Side-chain swaps in an antibody against the Disks large homolog 1 PDZ domain

The target was the PDZ domain of human Disks large homolog 1: KVVLHRGSTGLGFNIVGGEDGEGIFISFILAGGPADLSGELRKGDRIISVNSVDLRAASHEQAAAALKNAGQAVTIVAQYR

The starting antibody Fv, with heavy (HC) and light (LC) chains each numbered sequentially, was: VH: QVQLQESGPGLVKPSETLSLTCTVSGFSVSRYDWHWVRQAPGKGLEWLGVILAGGSTYYNTPFTSRLTISVDTSKNQFSLKLSSVTAADTAVYYCARLSTTGELHWGQGTLVTVSS VL: EIVLTQSPDFQSVTPKEKVTITCRASQSVDSGLHWYQQKPDQSPKLLIKHADELDSGIPSRFSGSGSGTDFTLTINSLEAEDAATYYCQQGQTLPLTFGQGTKLEIK

In silico complex, binder last:
Amino acid sequence: KVVLHRGSTGLGFNIVGGEDGEGIFISFILAGGPADLSGELRKGDRIISVNSVDLRAASHEQAAAALKNAGQAVTIVAQYR
Amino acid sequence: QVQLQESGPGLVKPSETLSLTCTVSGFSVSRYDWHWVRQAPGKGLEWLGVILAGGSTYYNTPFTSRLTISVDTSKNQFSLKLSSVTAADTAVYYCARLSTTGELHWGQGTLVTVSS
Amino acid sequence: EIVLTQSPDFQSVTPKEKVTITCRASQSVDSGLHWYQQKPDQSPKLLIKHADELDSGIPSRFSGSGSGTDFTLTINSLEAEDAATYYCQQGQTLPLTFGQGTKLEIK
Repeated sequence: KVVLHRGSTGLGFNIVGGEDGEGIFISFILAGGPADLSGELRKGDRIISVNSVDLRAASHEQAAAALKNAGQAVTIVAQYR
Repeated sequence: QVQLQESGPGLVKPSETLSLTCTVSGFSVSRYDWHWVRQAPGKGLEWLGVILAGGSTYYNTPFTSRLTISVDTSKNQFSLKLSSVTAADTAVYYCARLSTTGELHWGQGTLVTVSS
Repeated sequence: EIVLTQSPDFQSVTPKEKVTITCRASQSVDSGLHWYQQKPDQSPKLLIKHADELDSGIPSRFSGSGSGTDFTLTINSLEAEDAATYYCQQGQTLPLTFGQGTKLEIK
């Protein structure tokens, strides 16, 4: 569980996945962005929820919308591997 | 299973633009990150760049002024354009997907020769 | 940029011998180091992912080890078809980088 604050680069990570309920995964962490500075998110982590919105079976589009709509302080639950 | 197939002309004249397309099957091109890698004859592997899900691109430093990677969601394809080519750009070009654990899954590769 | 340095660049080896190839990263990549085999006129073929996980269909004579900055690919009993060039690759950070390659030939 980690709380990120949106900066000039957004939250500082990218997501992939969402085919057939496979899950949503962090594909890239932007150096110097909120995700990187937190030290708590890693490439390959699975996103479980964003502000309590369950993303375990979400499509990519649902996950992107949840992140876009999450406001300035975003609570992310992620699972390593 | 995802499959990647490169296509494009095998011969390009110096100073012109090298243009290649990768056709993706099995996965939606808009939901993943897509990479280009090349290998000059007898040489090692060189990463060119990536287009991320969402559209952001990152290019390896030597190519930032000449390389464009783009996506066509209607055809489920992504493409590479490399401008102002010289003989040094002769190589086998691979499209690839990077797995969440970080390994590459490659297409077959296509040889592009830059010659008059 | 994370530089990967392989050793040796080239090795001529006798069948059935053990072969060890190393890959050293300029910064830690944790376990995010992968190994490929490439034969002439072919695309690279994944052997080992995530430092020590054999890819499906790869013979058990291949193994990988290491974490952080120092990694090893081992072929326990070399076979003739193992003559190829081997590359390590890190996928942890952009730009993705590869080792310079290790060419194995059969004596």

All structures and binding effects described here were computed, and none was measured.

1. The HC F27→H + HC D33→L variant was predicted to be far less able to bind the target than the starting design, which remained the incumbent. HC D33, in CDR-H1, had hydrogen-bonded to target strand residues N14 and S27, while HC F27 had only grazed target E19. The variant could not be placed reliably on the target. Leucine has no side-chain hydrogen bonds to offer, a plausible cause, although the two swaps were not separated.

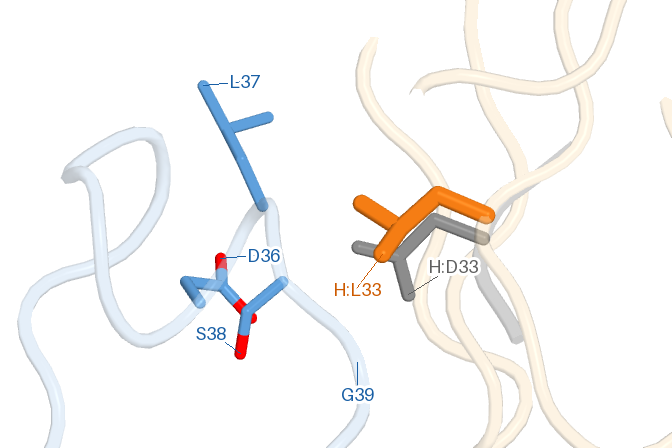
HC D33→L near target D36, L37, S38 and G39, with the old binder laid onto the new pose, the old side chain gray, the new one orange and target residues blue. In every panel, a dashed line is a polar contact in that particular model; a bond that most other predictions lack is treated as absent in the text.

2. HC D33→Y + LC H50→Q + LC Q92→W brought a large predicted impairment. The two LC residues had made only glancing contact, H50 with target R81 and Q92 with target K43. No dependable pose emerged, so the new contacts were unknown. A tyrosine ring may have been too large for the space where the short aspartate met target N14 and S27.

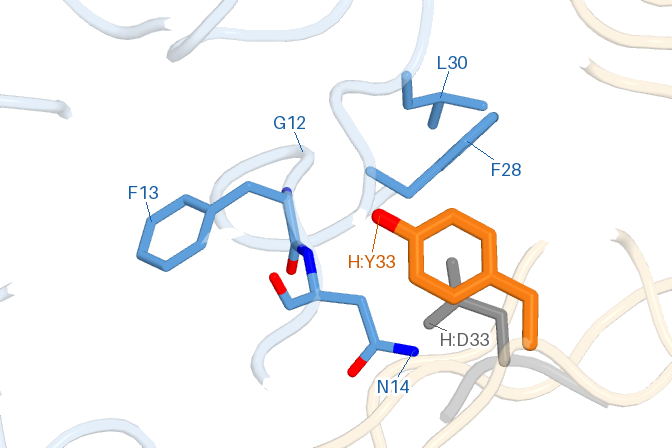
HC D33→Y near target F13, N14, F28 and L30, with the old binder superimposed on the new pose.

3. The affinity of the HC F27→Y + LC G91→D variant was estimated to be higher than the incumbent's, and both swaps were carried forward. In CDR-L3, LC D91 gained a hydrogen bond to target K43 through its backbone, where glycine had scarcely made contact. HC Y27 brushed target E19 as phenylalanine had, and HC A53 lost its backbone hydrogen bond to target N14. An acidic residue near a lysine is chemically reasonable, but neither swap could be credited alone.

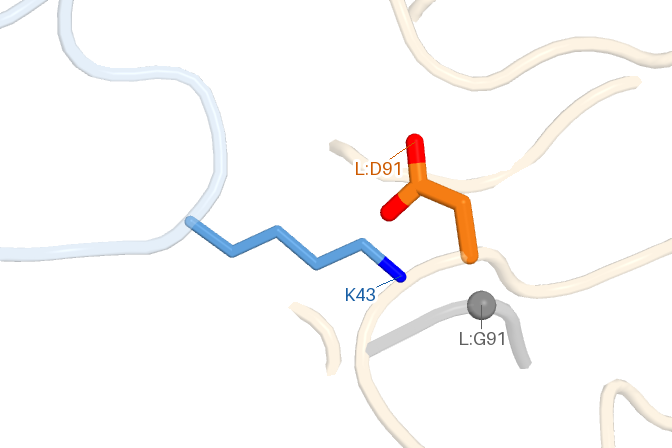
LC G91→D beside target K43.

4. HC R31→Y + HC T100→Q + LC L96→Q was expected to leave the antibody less able to bind. HC R31 had formed salt bridges with target E19, in a loop, and E61, on a helix. Tyrosine kept the backbone hydrogen bond to target G17 and hydrogen-bonded to E61, but lost both bridges and a bond to the G18 backbone. HC Q100 added a hydrogen bond to target E22, and LC Q96 just reached K43. Despite some gains elsewhere, HC D33 lost its bond to target N14 and LC D91 its bond to K43, leaving no single clear cause.

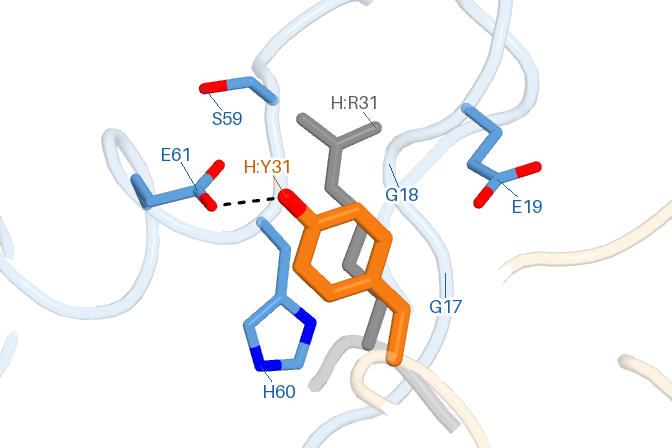
HC R31→Y with target G17, E19, H60 and E61.

5. HC R31→Q + HC Y58→F + LC H50→Y was modelled as a severe impairment. Glutamine removed the charge facing target E19 and E61, and phenylalanine removed the hydroxyl from a CDR-H2 ring that had rested on target F28. LC H50 had been marginal to the interface. With no trustworthy pose, the contacts could not explain so large a drop.

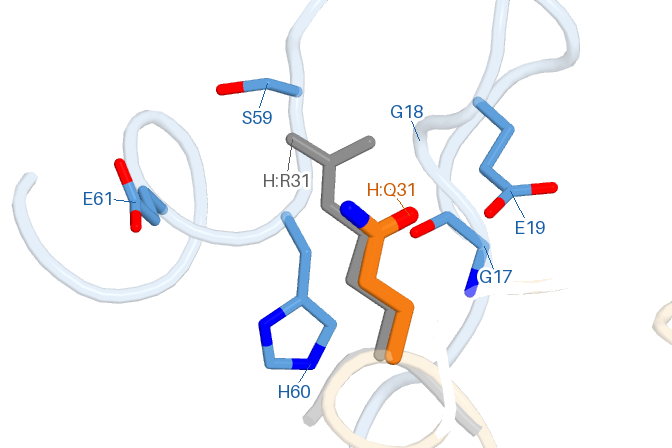
HC R31→Q with target G17, E19, H60 and E61.

6. The HC D33→T + HC T100→K variant's estimated affinity fell far below the incumbent's. Its binding geometry was unresolved. Threonine is polar but branched and uncharged, and may have been unable to reproduce the aspartate's bonds to target N14 and S27. Lysine, meanwhile, put a long, charged chain at a CDR-H3 position that had lain against the hydrophobic ring of target F25.

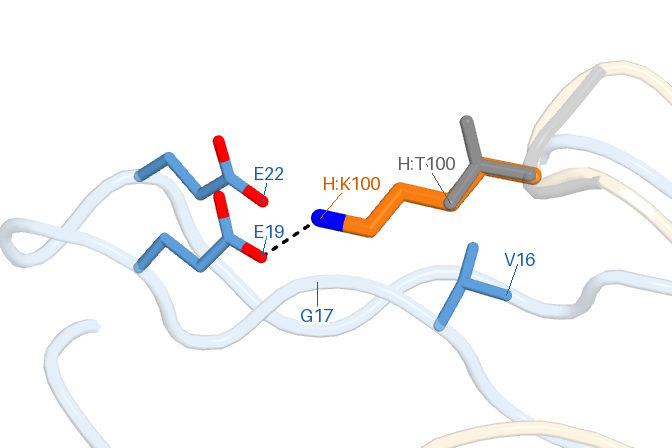
HC T100→K near target V16, G17, E19 and E22, with the old binder overlaid on the new pose.

7. The HC R31→H + HC D33→N variant was predicted to be less able to bind. HC H31 still reached target E19 and E61, through hydrogen bonds in place of salt bridges. HC N33, though close to aspartate in shape, lost the bonds to target N14 and S27 and merely skimmed V16 and S27. HC L52 also stopped packing against target N14. These losses along the strands probably outweighed the gains, which included a salt bridge from LC E53 to target R81.

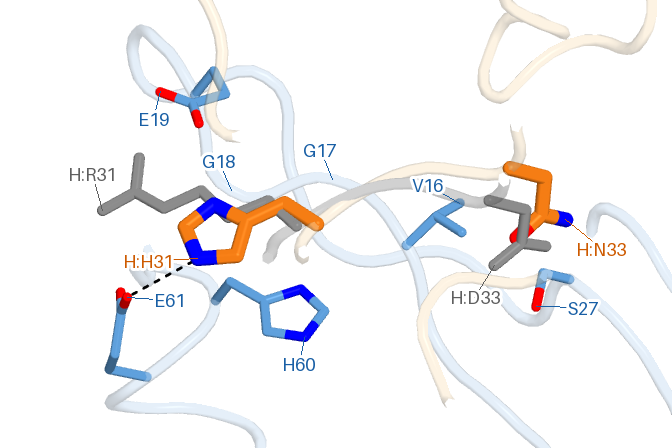
HC R31→H + HC D33→N with target V16, E19, S27, H60 and E61.

8. LC D91→Y produced a computed impairment. The backbone hydrogen bond to target K43 survived, and HC G54 gained one to target N14, so lost contacts did not account for the result. This single swap showed a preference for aspartate over tyrosine here, perhaps because a negative charge attracts a nearby lysine even without a direct salt bridge.

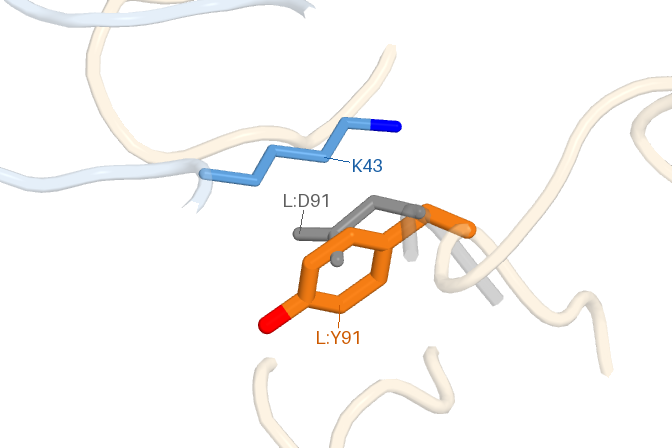
LC D91→Y beside target K43.

9. For HC Y27→R + HC R31→T + HC T100→N, affinity was estimated to be lower than the incumbent's. HC R27 approached target E19 and E22 without forming a salt bridge to either. HC T31 held on to target G17, E19 and H60 but no longer reached G18 or E61. HC N100 stayed against target F25 and added a backbone hydrogen bond to R81. Moving the positive charge along CDR-H1 thus yielded no new ion pair, though any of the swaps could have caused the decline.

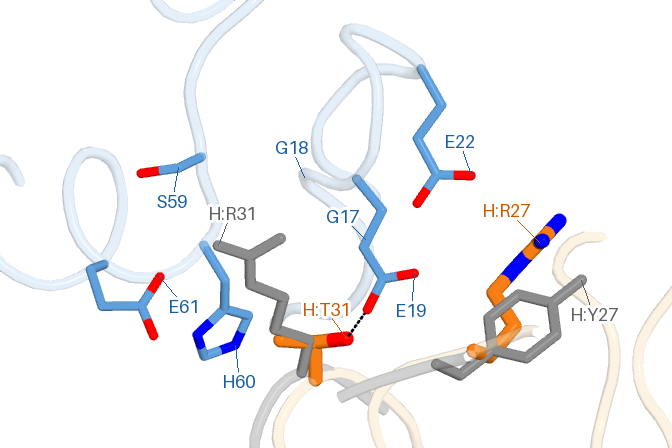
HC R31→T + HC Y27→R with target G17, E19, E22, H60 and E61.

10. HC A53→N was expected to leave the antibody much less able to bind. This CDR-H2 alanine had sat in light contact with target N14, I15, V16 and H60, and the variant had no convincing pose. The likeliest reading was that the gap between strand and helix had room for a methyl group but not an amide. A residue can make only faint contacts and still be tightly hemmed in.

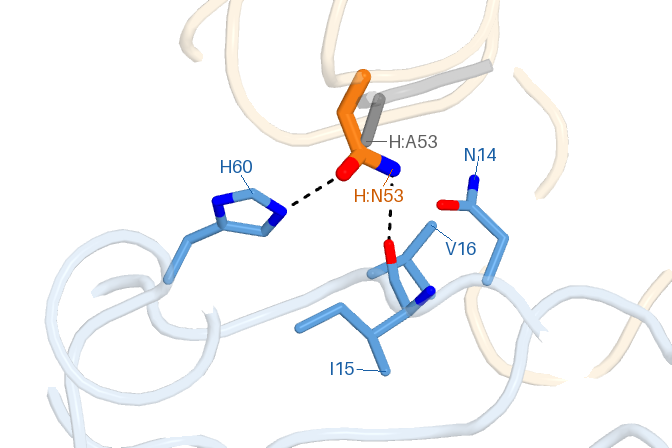
HC A53→N among target N14, I15, V16 and H60.

11. HC T100→N + LC D91→Y + LC Q92→Y gave a large predicted impairment. The complex could not be modelled with confidence. Tyrosine at LC 91 had already been unfavorable alone, and a second ring next door may have crowded target K43. Asparagine at HC 100 had preserved the packing against target F25 in trial 9, but its share here was unknown.

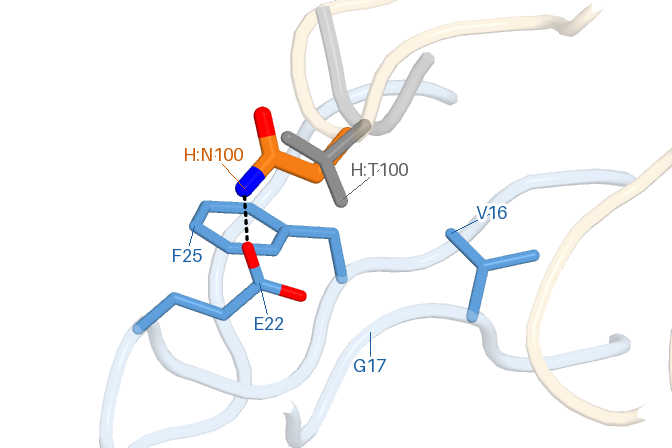
HC T100→N with target V16, G17, E22 and F25.

12. The HC Y32→L variant's affinity was estimated to be close to that of the incumbent, which was retained. Tyrosine had packed against target G17 and E19 and hydrogen-bonded to E22, whereas leucine leaned on V16. HC R31 lost its packing against target E19, and HC D33 its bond to N14. However, HC Y27 now hydrogen-bonded to target E22 and the E19 backbone, suggesting that one tyrosine had covered for the other.

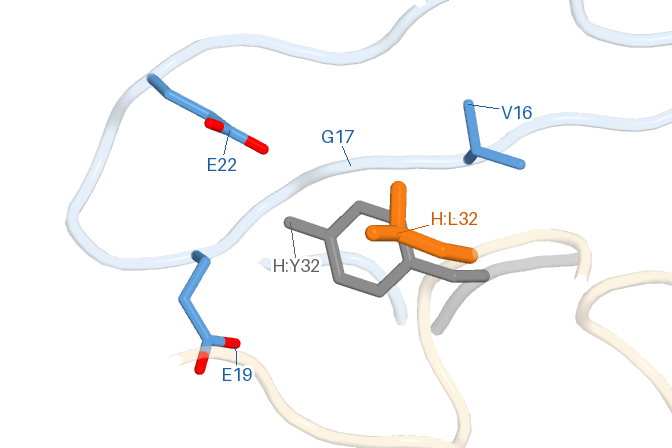
HC Y32→L with target V16, G17, E19 and E22.

13. HC Y32→H was predicted to make the antibody less able to bind. Histidine packed against target E19 and hydrogen-bonded to it, but gave up G17 and E22. HC R31 and HC D33 suffered the same losses as with leucine, and this time HC Y27 did not step in. The missing bond to target E22 may have made the difference, despite new backbone bonds from HC A53 to target N14 and from HC T100 to target R81.

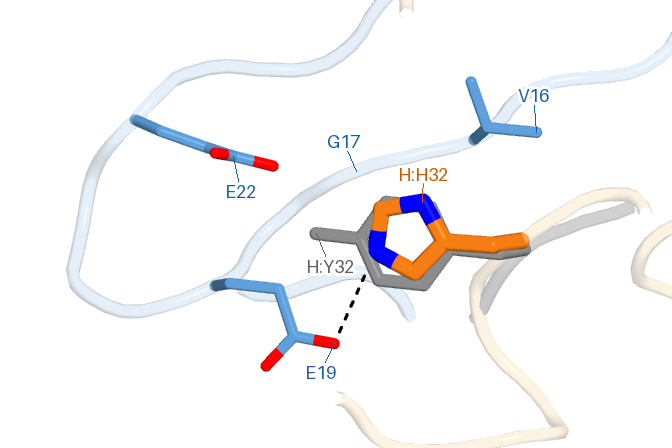
HC Y32→H with target V16, G17, E19 and E22.

14. HC R31→N was a predicted wash, and the incumbent stayed. Asparagine kept the backbone hydrogen bond to target G17, packed against H60 and hydrogen-bonded to E19, while HC G54 gained a backbone bond to target N14. Both salt bridges disappeared at little apparent cost, which implied that arginine's charge mattered less than its prominent contacts suggested.

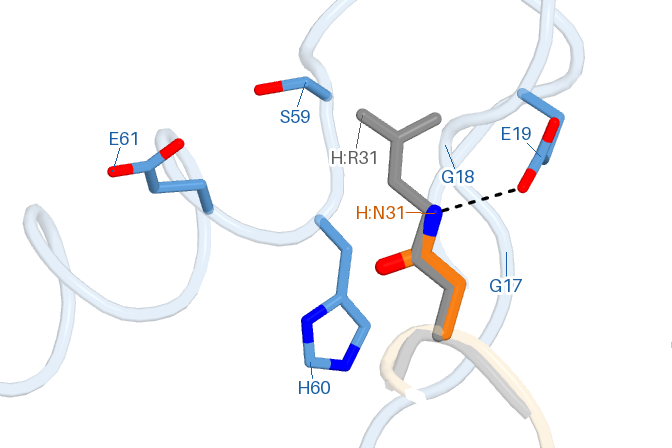
HC R31→N with target G17, E19, H60 and E61.

15. The HC G102→L variant's affinity was estimated to be far higher than the incumbent's, and it became the new incumbent. This CDR-H3 glycine had made no lasting contact, whereas leucine packed against target S27, K43 and G44. HC T100 extended its packing to target V16 and E22, and HC G54 made a backbone hydrogen bond to target N14. Leucine probably filled an empty space, burying surface and helping the rest of the loop settle against the target.

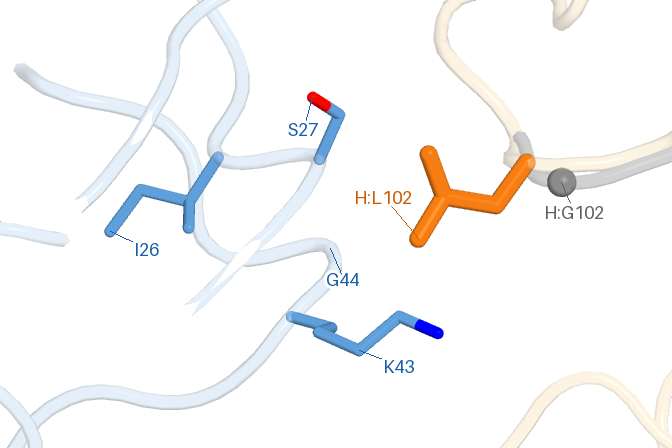
HC G102→L with target I26, S27, K43 and G44.

16. HC Y27→H + HC Y32→K + HC Y58→M was expected to leave the antibody far less able to bind. All three tyrosines had been engaged: HC Y27 with target E19, HC Y32 with target G17, E19 and E22, and HC Y58 with target F28. No reliable pose was found. Replacing both CDR-H1 tyrosines may have removed the backup seen in trial 12, even though lysine offered a charge complementary to the acidic loop.

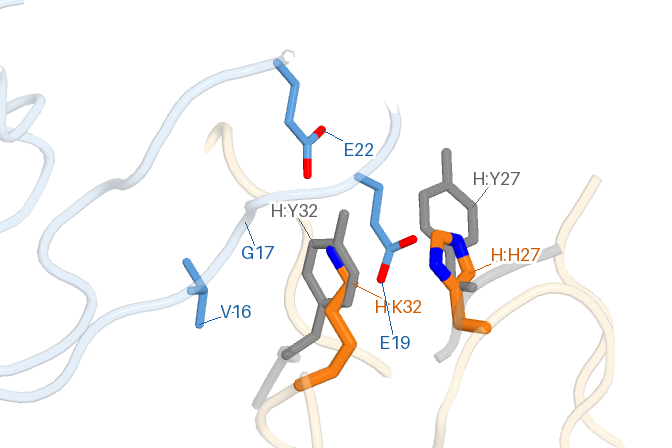
HC Y32→K + HC Y27→H with target V16, G17, E19 and E22.

17. HC R31→N + HC T100→F registered as a computed impairment. HC N31 behaved much as before. HC F100 packed against target E22 and F25 but lost V16, and HC G54 lost its bond to target N14. New backbone bonds to target R81 and a salt bridge from LC D91 to target K43 did not compensate. Since asparagine had been neutral in the previous incumbent, suspicion fell on the bulky phenylalanine, although it was not tested alone.

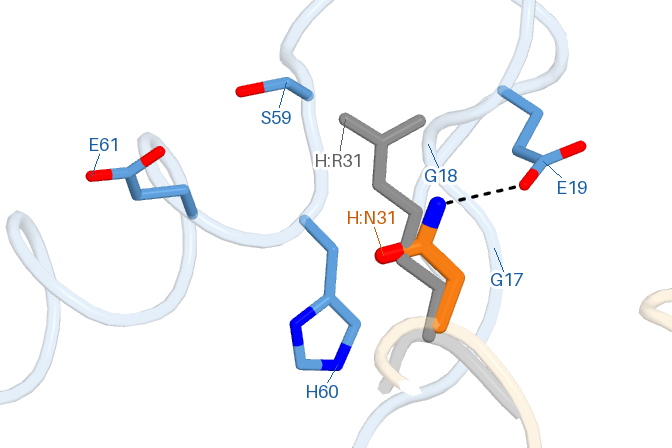
HC R31→N with target G17, E19, H60 and E61.

18. The affinity of HC R31→H + LC H50→Y + LC Q92→D was estimated to be slightly higher than the incumbent's, and all three swaps were kept. HC H31 retained the backbone bond to target G17, hydrogen-bonded to E19 and E61, and packed against both glutamates and H60. LC Y50 came into faint contact with target R81, and LC D92 grazed target K43 as glutamine had. The histidine's fit or the extra negative charge near the lysine may have helped, but the small gain could not be assigned.

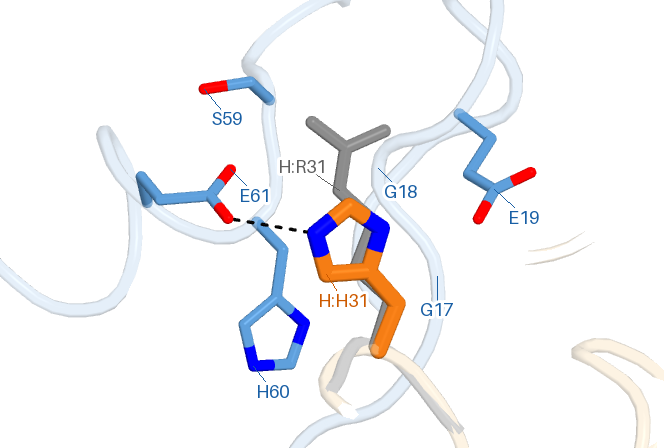
HC R31→H with target G17, E19, H60 and E61.

The best design overall carried HC F27→Y + HC R31→H + HC G102→L + LC H50→Y + LC G91→D + LC Q92→D. It had a confidently modelled interface and was predicted to bind far better than the start: VH: QVQLQESGPGLVKPSETLSLTCTVSGYSVSHYDWHWVRQAPGKGLEWLGVILAGGSTYYNTPFTSRLTISVDTSKNQFSLKLSSVTAADTAVYYCARLSTTLELHWGQGTLVTVSS VL: EIVLTQSPDFQSVTPKEKVTITCRASQSVDSGLHWYQQKPDQSPKLLIKYADELDSGIPSRFSGSGSGTDFTLTINSLEAEDAATYYCQQDDTLPLTFGQGTKLEIK

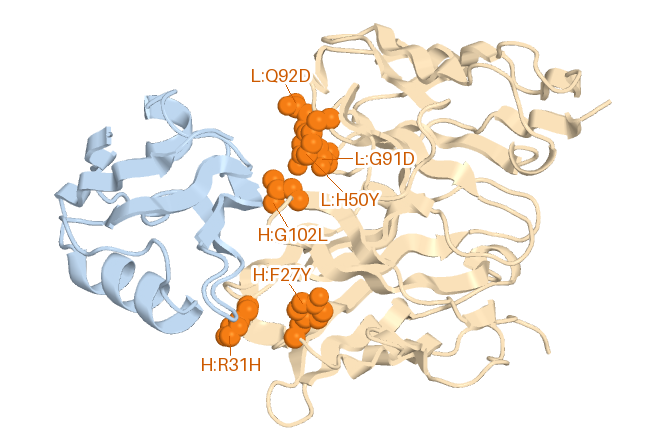
The whole final complex, with the target pale blue, the binder pale orange and side chains that differ from the start as orange spheres.

For this target, the predictions most clearly favored hydrophobic packing by leucine at HC 102 against target S27, K43 and G44. They also preferred aspartate to tyrosine at LC 91, beside that lysine. Along the strands, the best design used HC D33 to hydrogen-bond to target N14 and S27, a compact HC T100 against V16 and F25, and HC L52, HC Y58 and LC L94 around target F28. At the acidic loop, the predictions favored a tyrosine able to reach target E22, normally HC Y32. HC 31 was well served by a hydrogen-bond donor that met target E19 and packed against H60, with no need for a positive charge.

The predictions argued against enlarging HC A53 to asparagine or placing histidine at HC 32. Every variant that replaced HC D33 or HC T100 also fared worse, though always alongside other swaps. Overall, they favored filling unused space while preserving the small residues already fitted closely to the target.